User: The target is cytochrome b562 from Roseobacteraceae, possibly one domain of it, and the binder is a nanobody.

Target: MKHSVKILTTAMAIVLGCLTQAKAEEGVSHYEALPSETLAEAVENFVTYNNKVQEVLARETLSVADMEEIHQFTYTLETALAKINEELGALPVVLEEVHLASESDNPARLRAVAEVYLEQAEVLDR

Starting nanobody: QVQLQESGGGLVQAGGSLRLSCAVSGITVSLSRLYWYRQAPGKQRELVAIISKRGGTFYADSAKGRFTISRDNTKNTVYLQMDNLKPEDTAVYYCNAYDDGRRYWGQGTQVTVSS

Predicted complex (target, then binder):
């Protein structure tokens, strides 16, 4: 979780971004990061906004306005990436325990920790 | 509205014990995946313990043998029993639940272990 995106933790109902200040206008929709409240939303926003960055970079030159577009896209990308990390963060440590248990002489332990791991992995189910 | 409220933190001397509680409303503890995390100053938040819907548990290496996660389904409450506390256990402890595709966080309770 990033410090400057604490506004994002309220974005379950929420808002963020340095360019929001420059707007000062209500709605703040033009500079507000899109929320990513579920893993599915986060992955969709991540892919979509990376594609938007690619589109800007495909232009022959980068104007100040083009650079500002990318700057704005990074707010949504930061929010989406933070959510992805939050949802997937437990998987590596639990999977490592499954790995170690599978090398041990303790099948009851393997069954127990594998069950926890498989339950954790369900965040990726469609 | 889902709410998770931690309590039971405080100042304790090394070697002591604390029991953290997390009162949960808006979702059912017995149907949820439940977690304790902690975050020490200047460090990233780290997983401490998991209890699955069926009662299976996982503990981070730093917690194994000293900490116990449990729940009381009738009180809709999650616990973390912390024994043999060490100064490196000093952190804000967060309760967390994953239910029906959404993750919920408590506001945290401070645990400070003095040497």
């Amino acid at each position: 979780m990033k410090h400057s995106v604490k506004i994002l933790t309220t974005a379950m109902a929420i808002v963020l971004g340095c360019l929001t200040q420059a707007k000062a206008e209500e709605g703040v929709s033009h500079y507000e990061a899109l929320p990513s409240e579920t893993l599915a939303e986060a992955v969709e926003n991540f892919v979509t906004y990376n594609n938007k960055v690619q589109e800007v970079l495909a232009r022959e030159t980068l104007s100040v306005a083009d650079m500002e577009e990318i700057h704005q896209f990074t707010y949504t990308l930061e929010t989406a990436l933070a959510k992805i990390n939050e949802e997937l963060g437990a998987l590596p440590v639990v999977l490592e325990e499954v790995h170690l248990a599978s090398e041990s002489d303790n099948p009851a332990r393997l069954r127990a920790v594998a069950e926890v791991y498989l339950e954790q992995a369900e965040v990726l189910d469609r | 509205q889902v709410q998770l409220q931690e309590s039971g933190g405080g100042l304790v001397q090394a070697g002591g014990s604390l029991r953290l509680s997390c009162a949960v409303s808006g979702i059912t503890v017995s149907l949820s995946r439940l977690y304790w995390y902690r975050q020490a100053p200047g460090k990233q938040r780290e997983l401490v313990a998991i209890i699955s819907k069926r009662g299976g548990t996982f503990y981070a290496d730093s917690a194994k043998g000293r900490f116990t996660i449990s729940r009381d389904n009738t009180k809709n409450t999650v616990y973390l029993q912390m024994d043999n506390l060490k100064p490196e256990d000093t952190a804000v402890y967060y309760c967390n639940a994953y239910d029906d595709g959404r993750r919920y966080w408590g506001q945290g309770t401070q645990v400070t272990v003095s040497s």

Where do they meet?

Model: The site is a mostly helical surface where the target's nonpolar A90, V93, V94, V116 and V123 lie among Q120 and many glutamates. The nanobody covers it with all three CDR loops and some framework. Every structure and binding outcome here comes from prediction rather than measurement. Numbering is sequential along each chain and follows no antibody scheme.

User: Compare each mutant with the baseline, the best nanobody so far. What does G101->D do?

Model: It is expected to help and becomes the baseline. This CDR3 position only brushes target T38, as either glycine or aspartate, so the contacts do not explain the gain.

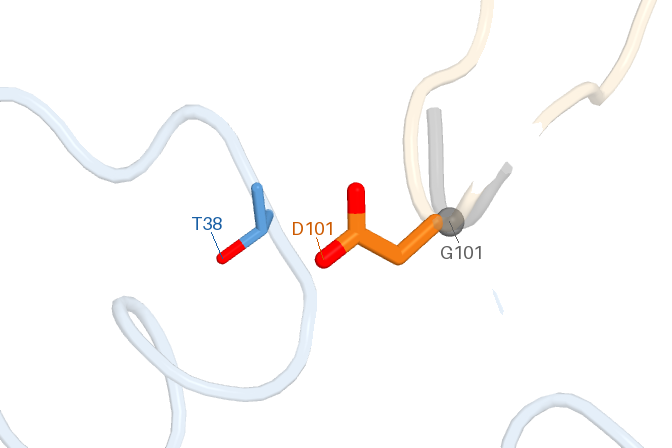
G101->D beside target T38, with the old side chain in gray, the new one in orange and the target's residues in blue. In every panel, a dashed line is a polar contact in that particular model; a bond that most other predictions lack is treated as absent in the text.

User: What about Y35->L/G56->E/F58->Y?

Model: Computed binding goes down sharply, and the mutant has no reliable placement. In the baseline, CDR1's Y35 hydrogen-bonds to target Q120, while in CDR2, G56 grazes target E115 and V116, and F58 rests on target V93, V94 and E97. Leucine cannot make that hydrogen bond, and glutamate may repel E115, but no substitution can be blamed individually.

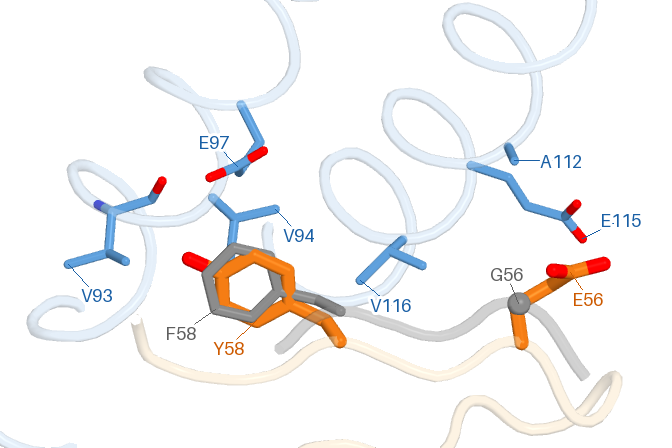
F58->Y and G56->E with target V93, V94, E97, A112, E115 and V116.

User: And R33->P/T57->S/R103->K?

Model: This is expected to be a much weaker binder. Proline at CDR1 position 33 still meets target E119 but loses arginine's salt bridge to E122. In CDR3, R103 lies against target E86 and pairs with E87, whereas lysine only skims E86. CDR2 position 57 stays marginal. The nanobody shifts, gaining CDR2 contacts with target E115 and V116 but pulling its Y98 off target V123. The lost salt bridges plausibly contribute.

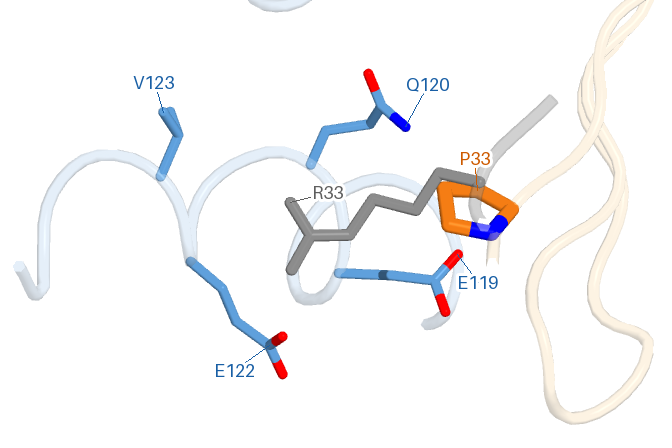
R33->P with target E119, Q120, E122 and V123.

User: How does R33->K/S52->Y fare?

Model: It is far inferior by the score, with no dependable pose. Lysine keeps the charge but may not reproduce R33's pairing with target E122. In CDR2, the small S52 hydrogen-bonds to target E115, where a tyrosine ring might not fit.

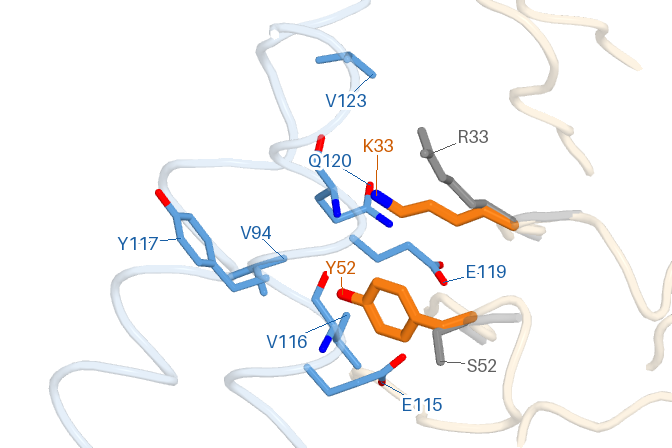
R33->K/S52->Y laid onto the baseline pose, with target residues including E115, V116, E119 and Q120.

User: What happens with L34->F/K53->R/R103->N?

Model: It is expected to hurt badly, and its position on the target is uncertain. CDR1's L34 has no steady target contact, so phenylalanine might disturb the nanobody's own packing. CDR2's K53 holds target E119 through packing and a backbone hydrogen bond, which arginine could in principle keep. Asparagine at 103 removes the charge that pairs with target E87, one possible cause.

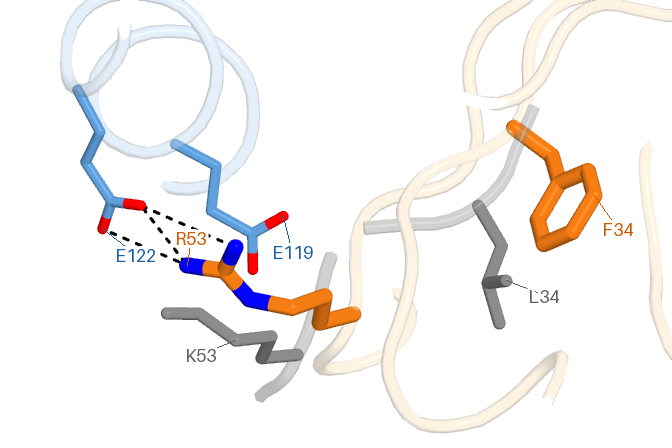
K53->R and L34->F with target E119 and E122.

User: And F58->L alone?

Model: Computed binding is about unchanged, and the baseline keeps F58. Leucine still packs against target V94 and E97 and trades V93 for V116. Among other adjustments, the nanobody's framework L47 picks up target V93 and its R54 leaves target E115. An aromatic ring seems dispensable if another hydrophobic side chain covers this patch.

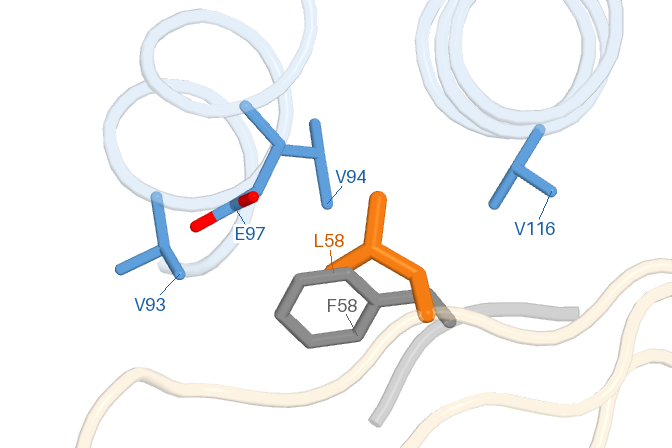
F58->L with target V93, V94, E97 and V116.

User: What of I50->N/G56->N/F58->E?

Model: Computed binding drops steeply, and no trustworthy complex emerges. CDR2's I50 normally sits on target V116 and Q120, F58 covers target V93, V94 and E97, and G56 hardly makes contact. Making both hydrophobic side chains polar probably spoils their packing on the valines, and the new glutamate may repel E97. The effect of N56 cannot be separated out.

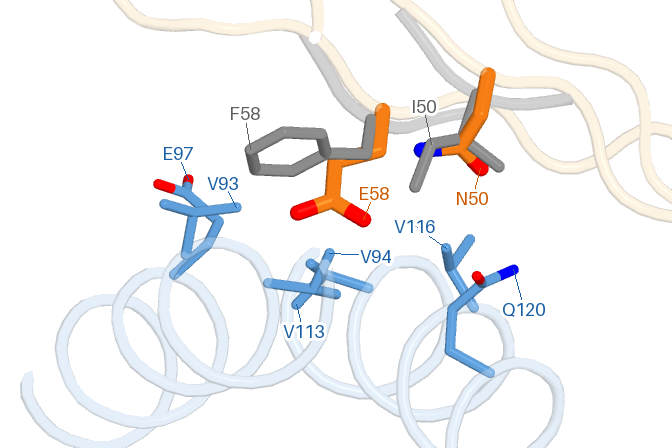
F58->E and I50->N laid onto the baseline pose, with target V93, V94, E97, V113, V116 and Q120.

User: How about Y35->T/K53->L/R54->N?

Model: A much weaker binder is expected, with no clear pose. Threonine is probably too short to replace Y35 against target Q120. In CDR2, K53 and R54 lie against target E119 and E115 respectively, so neutralizing both may also cost attraction to that acidic stretch.

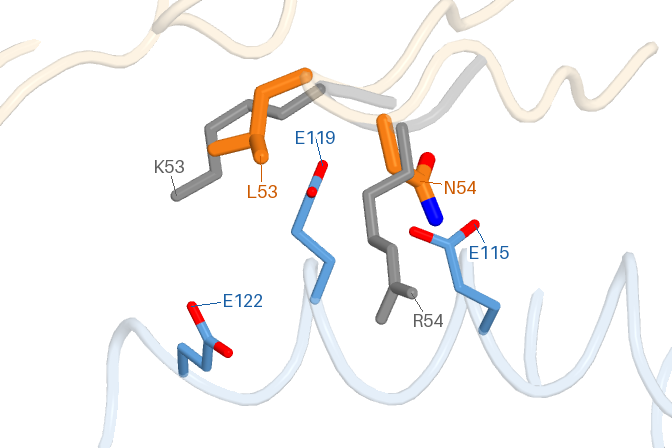
K53->L and R54->N laid onto the baseline pose, with target E115, E119 and E122.

User: And Y35->T/K53->N?

Model: It is inferior by the score, though less severely. T35 scarcely reaches target Q120, losing tyrosine's hydrogen bond and packing. N53 keeps lysine's contacts with target E119 and adds a hydrogen bond, while the nanobody's S52 settles against target V116. That points toward the missing tyrosine, although the lost positive charge could also matter.

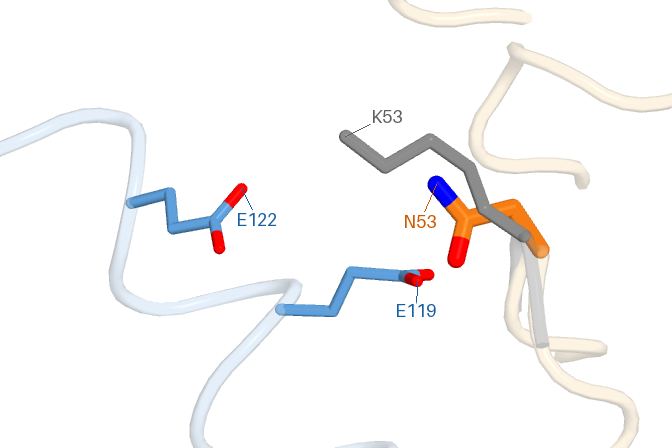
K53->N with target E119 and E122.

User: What does R103->D do?

Model: This one substitution is expected to hurt greatly, leaving no convincing placement. Arginine rests on target E86 and E87 and forms a salt bridge with the latter. Aspartate is shorter and would face both with a like charge. Together with the lysine and asparagine mutants, this suggests that both charge and arginine's reach matter.

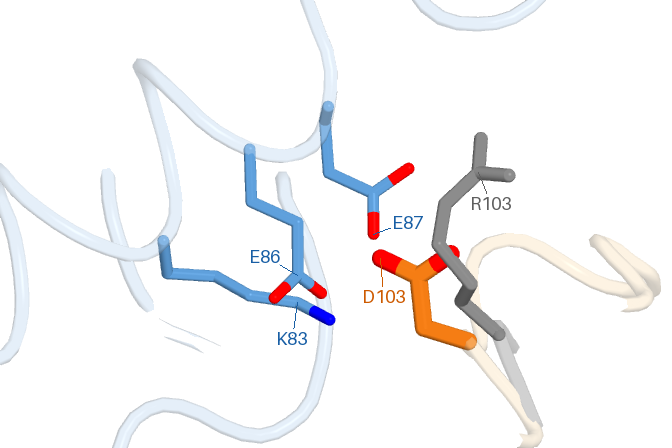
R103->D laid onto the baseline pose, with target K83, E86 and E87.

User: And Y35->R/D101->R?

Model: Computed binding goes far down, and the new contacts cannot be read reliably. One arginine replaces the ring packed against target Q120, and the other reverses a charge near target T38. Either could be responsible, but adding positive charge is evidently no general recipe for this acidic site.

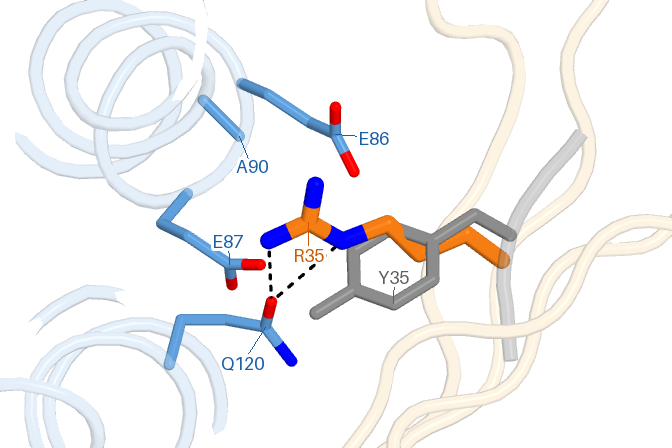
Y35->R with target E86, E87, A90 and Q120.

User: What about I50->G/T57->I/D101->S?

Model: By the score, it is greatly inferior. Glycine gives up I50's packing on target V116 and Q120, merely grazing V116, while nanobody positions 57 and 101 remain peripheral. The pose moves: the nanobody's R33 and S52 gain packing, but Y35 loses its hydrogen bond to target Q120 and R54 comes off target E115. I50 may therefore help seat its neighbors.

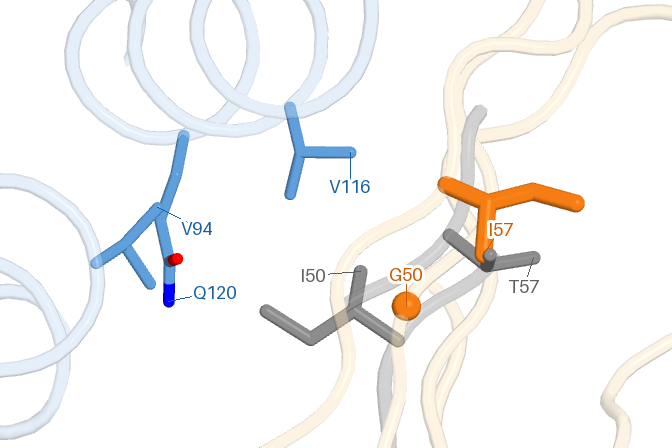
I50->G and T57->I with target V94, V116 and Q120.

User: How does T57->P/F58->Y/Y98->M compare?

Model: It is expected to bind far more weakly, with no settled pose. T57 only lightly touches target R109 and V116, but proline could distort the backbone that presents residue 58 to target V93 and V94. Methionine also replaces the CDR3 ring resting on target V123. These effects cannot be disentangled from that of Y58.

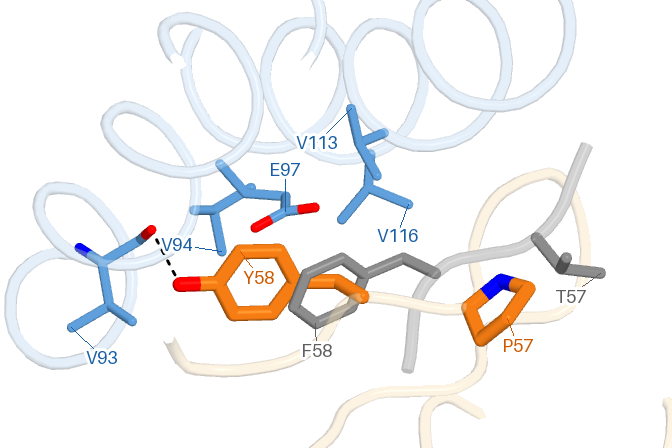
F58->Y and T57->P with target V93, V94, E97, V113 and V116.

User: And R54->K/R102->Y?

Model: Computed binding goes up, and both substitutions join D101 in the baseline. K54 keeps a positive side chain against target E115. In CDR3, Y102 retains arginine's packing on target T38 but gives up its salt bridge to E37. That bridge appears dispensable, though the contacts offer no clear reason for the gain.

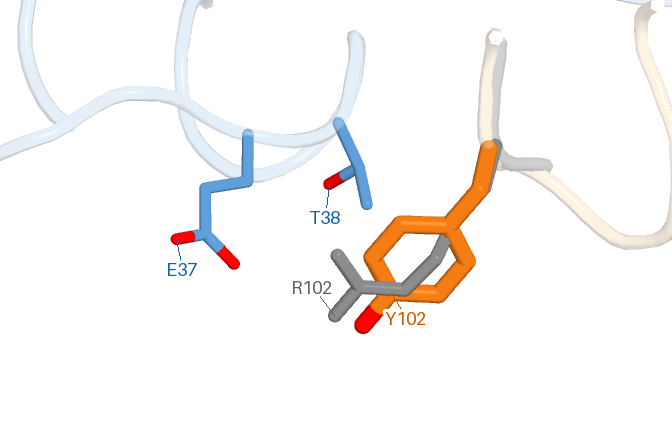
R102->Y with target E37 and T38.

User: What about G56->N/F58->Y/D99->Y?

Model: This mutant is superior by the score and becomes the baseline. Where glycine hardly reaches the target, N56 packs against target A112 and hydrogen-bonds to E115. Y58 keeps phenylalanine's contacts with target V93, V94 and E97, and CDR3 position 99 has no lasting contact before or after. N56 is a plausible contributor, as is shedding a negative charge, but neither is isolated. N56 and Y58 also occur in far inferior mutants, so a poor combination does not condemn each member.

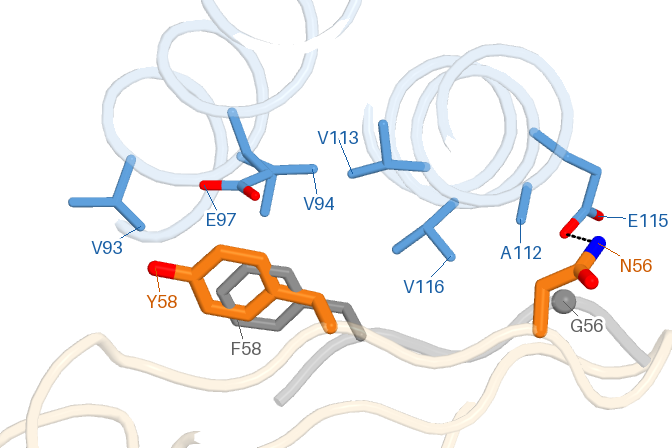
F58->Y and G56->N with target V93, V94, E97, A112, V113, E115 and V116.

User: Which design is best overall, and what does this target want?

Model: The best carries R54->K/G56->N/F58->Y/D99->Y/G101->D/R102->Y. It is expected to be a much stronger binder than the starting nanobody, and its interface is predicted with confidence.

Final nanobody: QVQLQESGGGLVQAGGSLRLSCAVSGITVSLSRLYWYRQAPGKQRELVAIISKKGNTYYADSAKGRFTISRDNTKNTVYLQMDNLKPEDTAVYYCNAYYDDYRYWGQGTQVTVSS

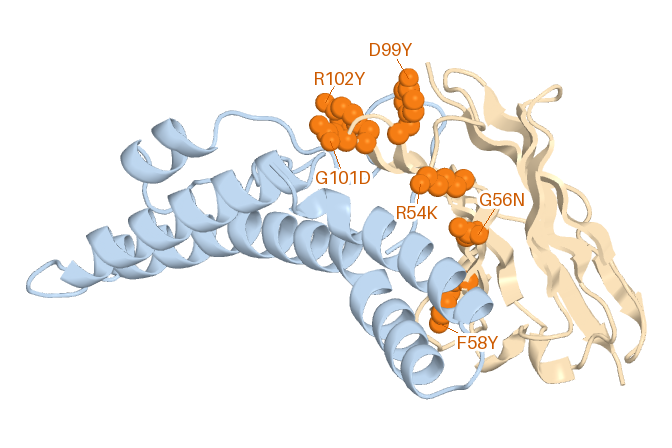
The whole final complex, with the target in pale blue, the nanobody in pale orange and side chains that differ from the start as orange spheres.

The predictions favor hydrophobic cover for the target's valines: isoleucine at nanobody position 50, phenylalanine, tyrosine or leucine at 58, and probably tyrosine at 98. They also favor Y35, which both packs against and hydrogen-bonds to target Q120.

Around these, they favor well-placed partners for the glutamates. R103 facing target E87 has the most direct support, followed by R33 facing target E122. The best design also sets K53 against target E119, and S52, K54 and N56 around target E115.

They disfavor an acid at 103. With less certainty, because the substitutions come in groups, they also disfavor replacing R33 or Y35, a tiny or polar residue at 50, bulk at 52, proline at 57, and acids at 56 or 58.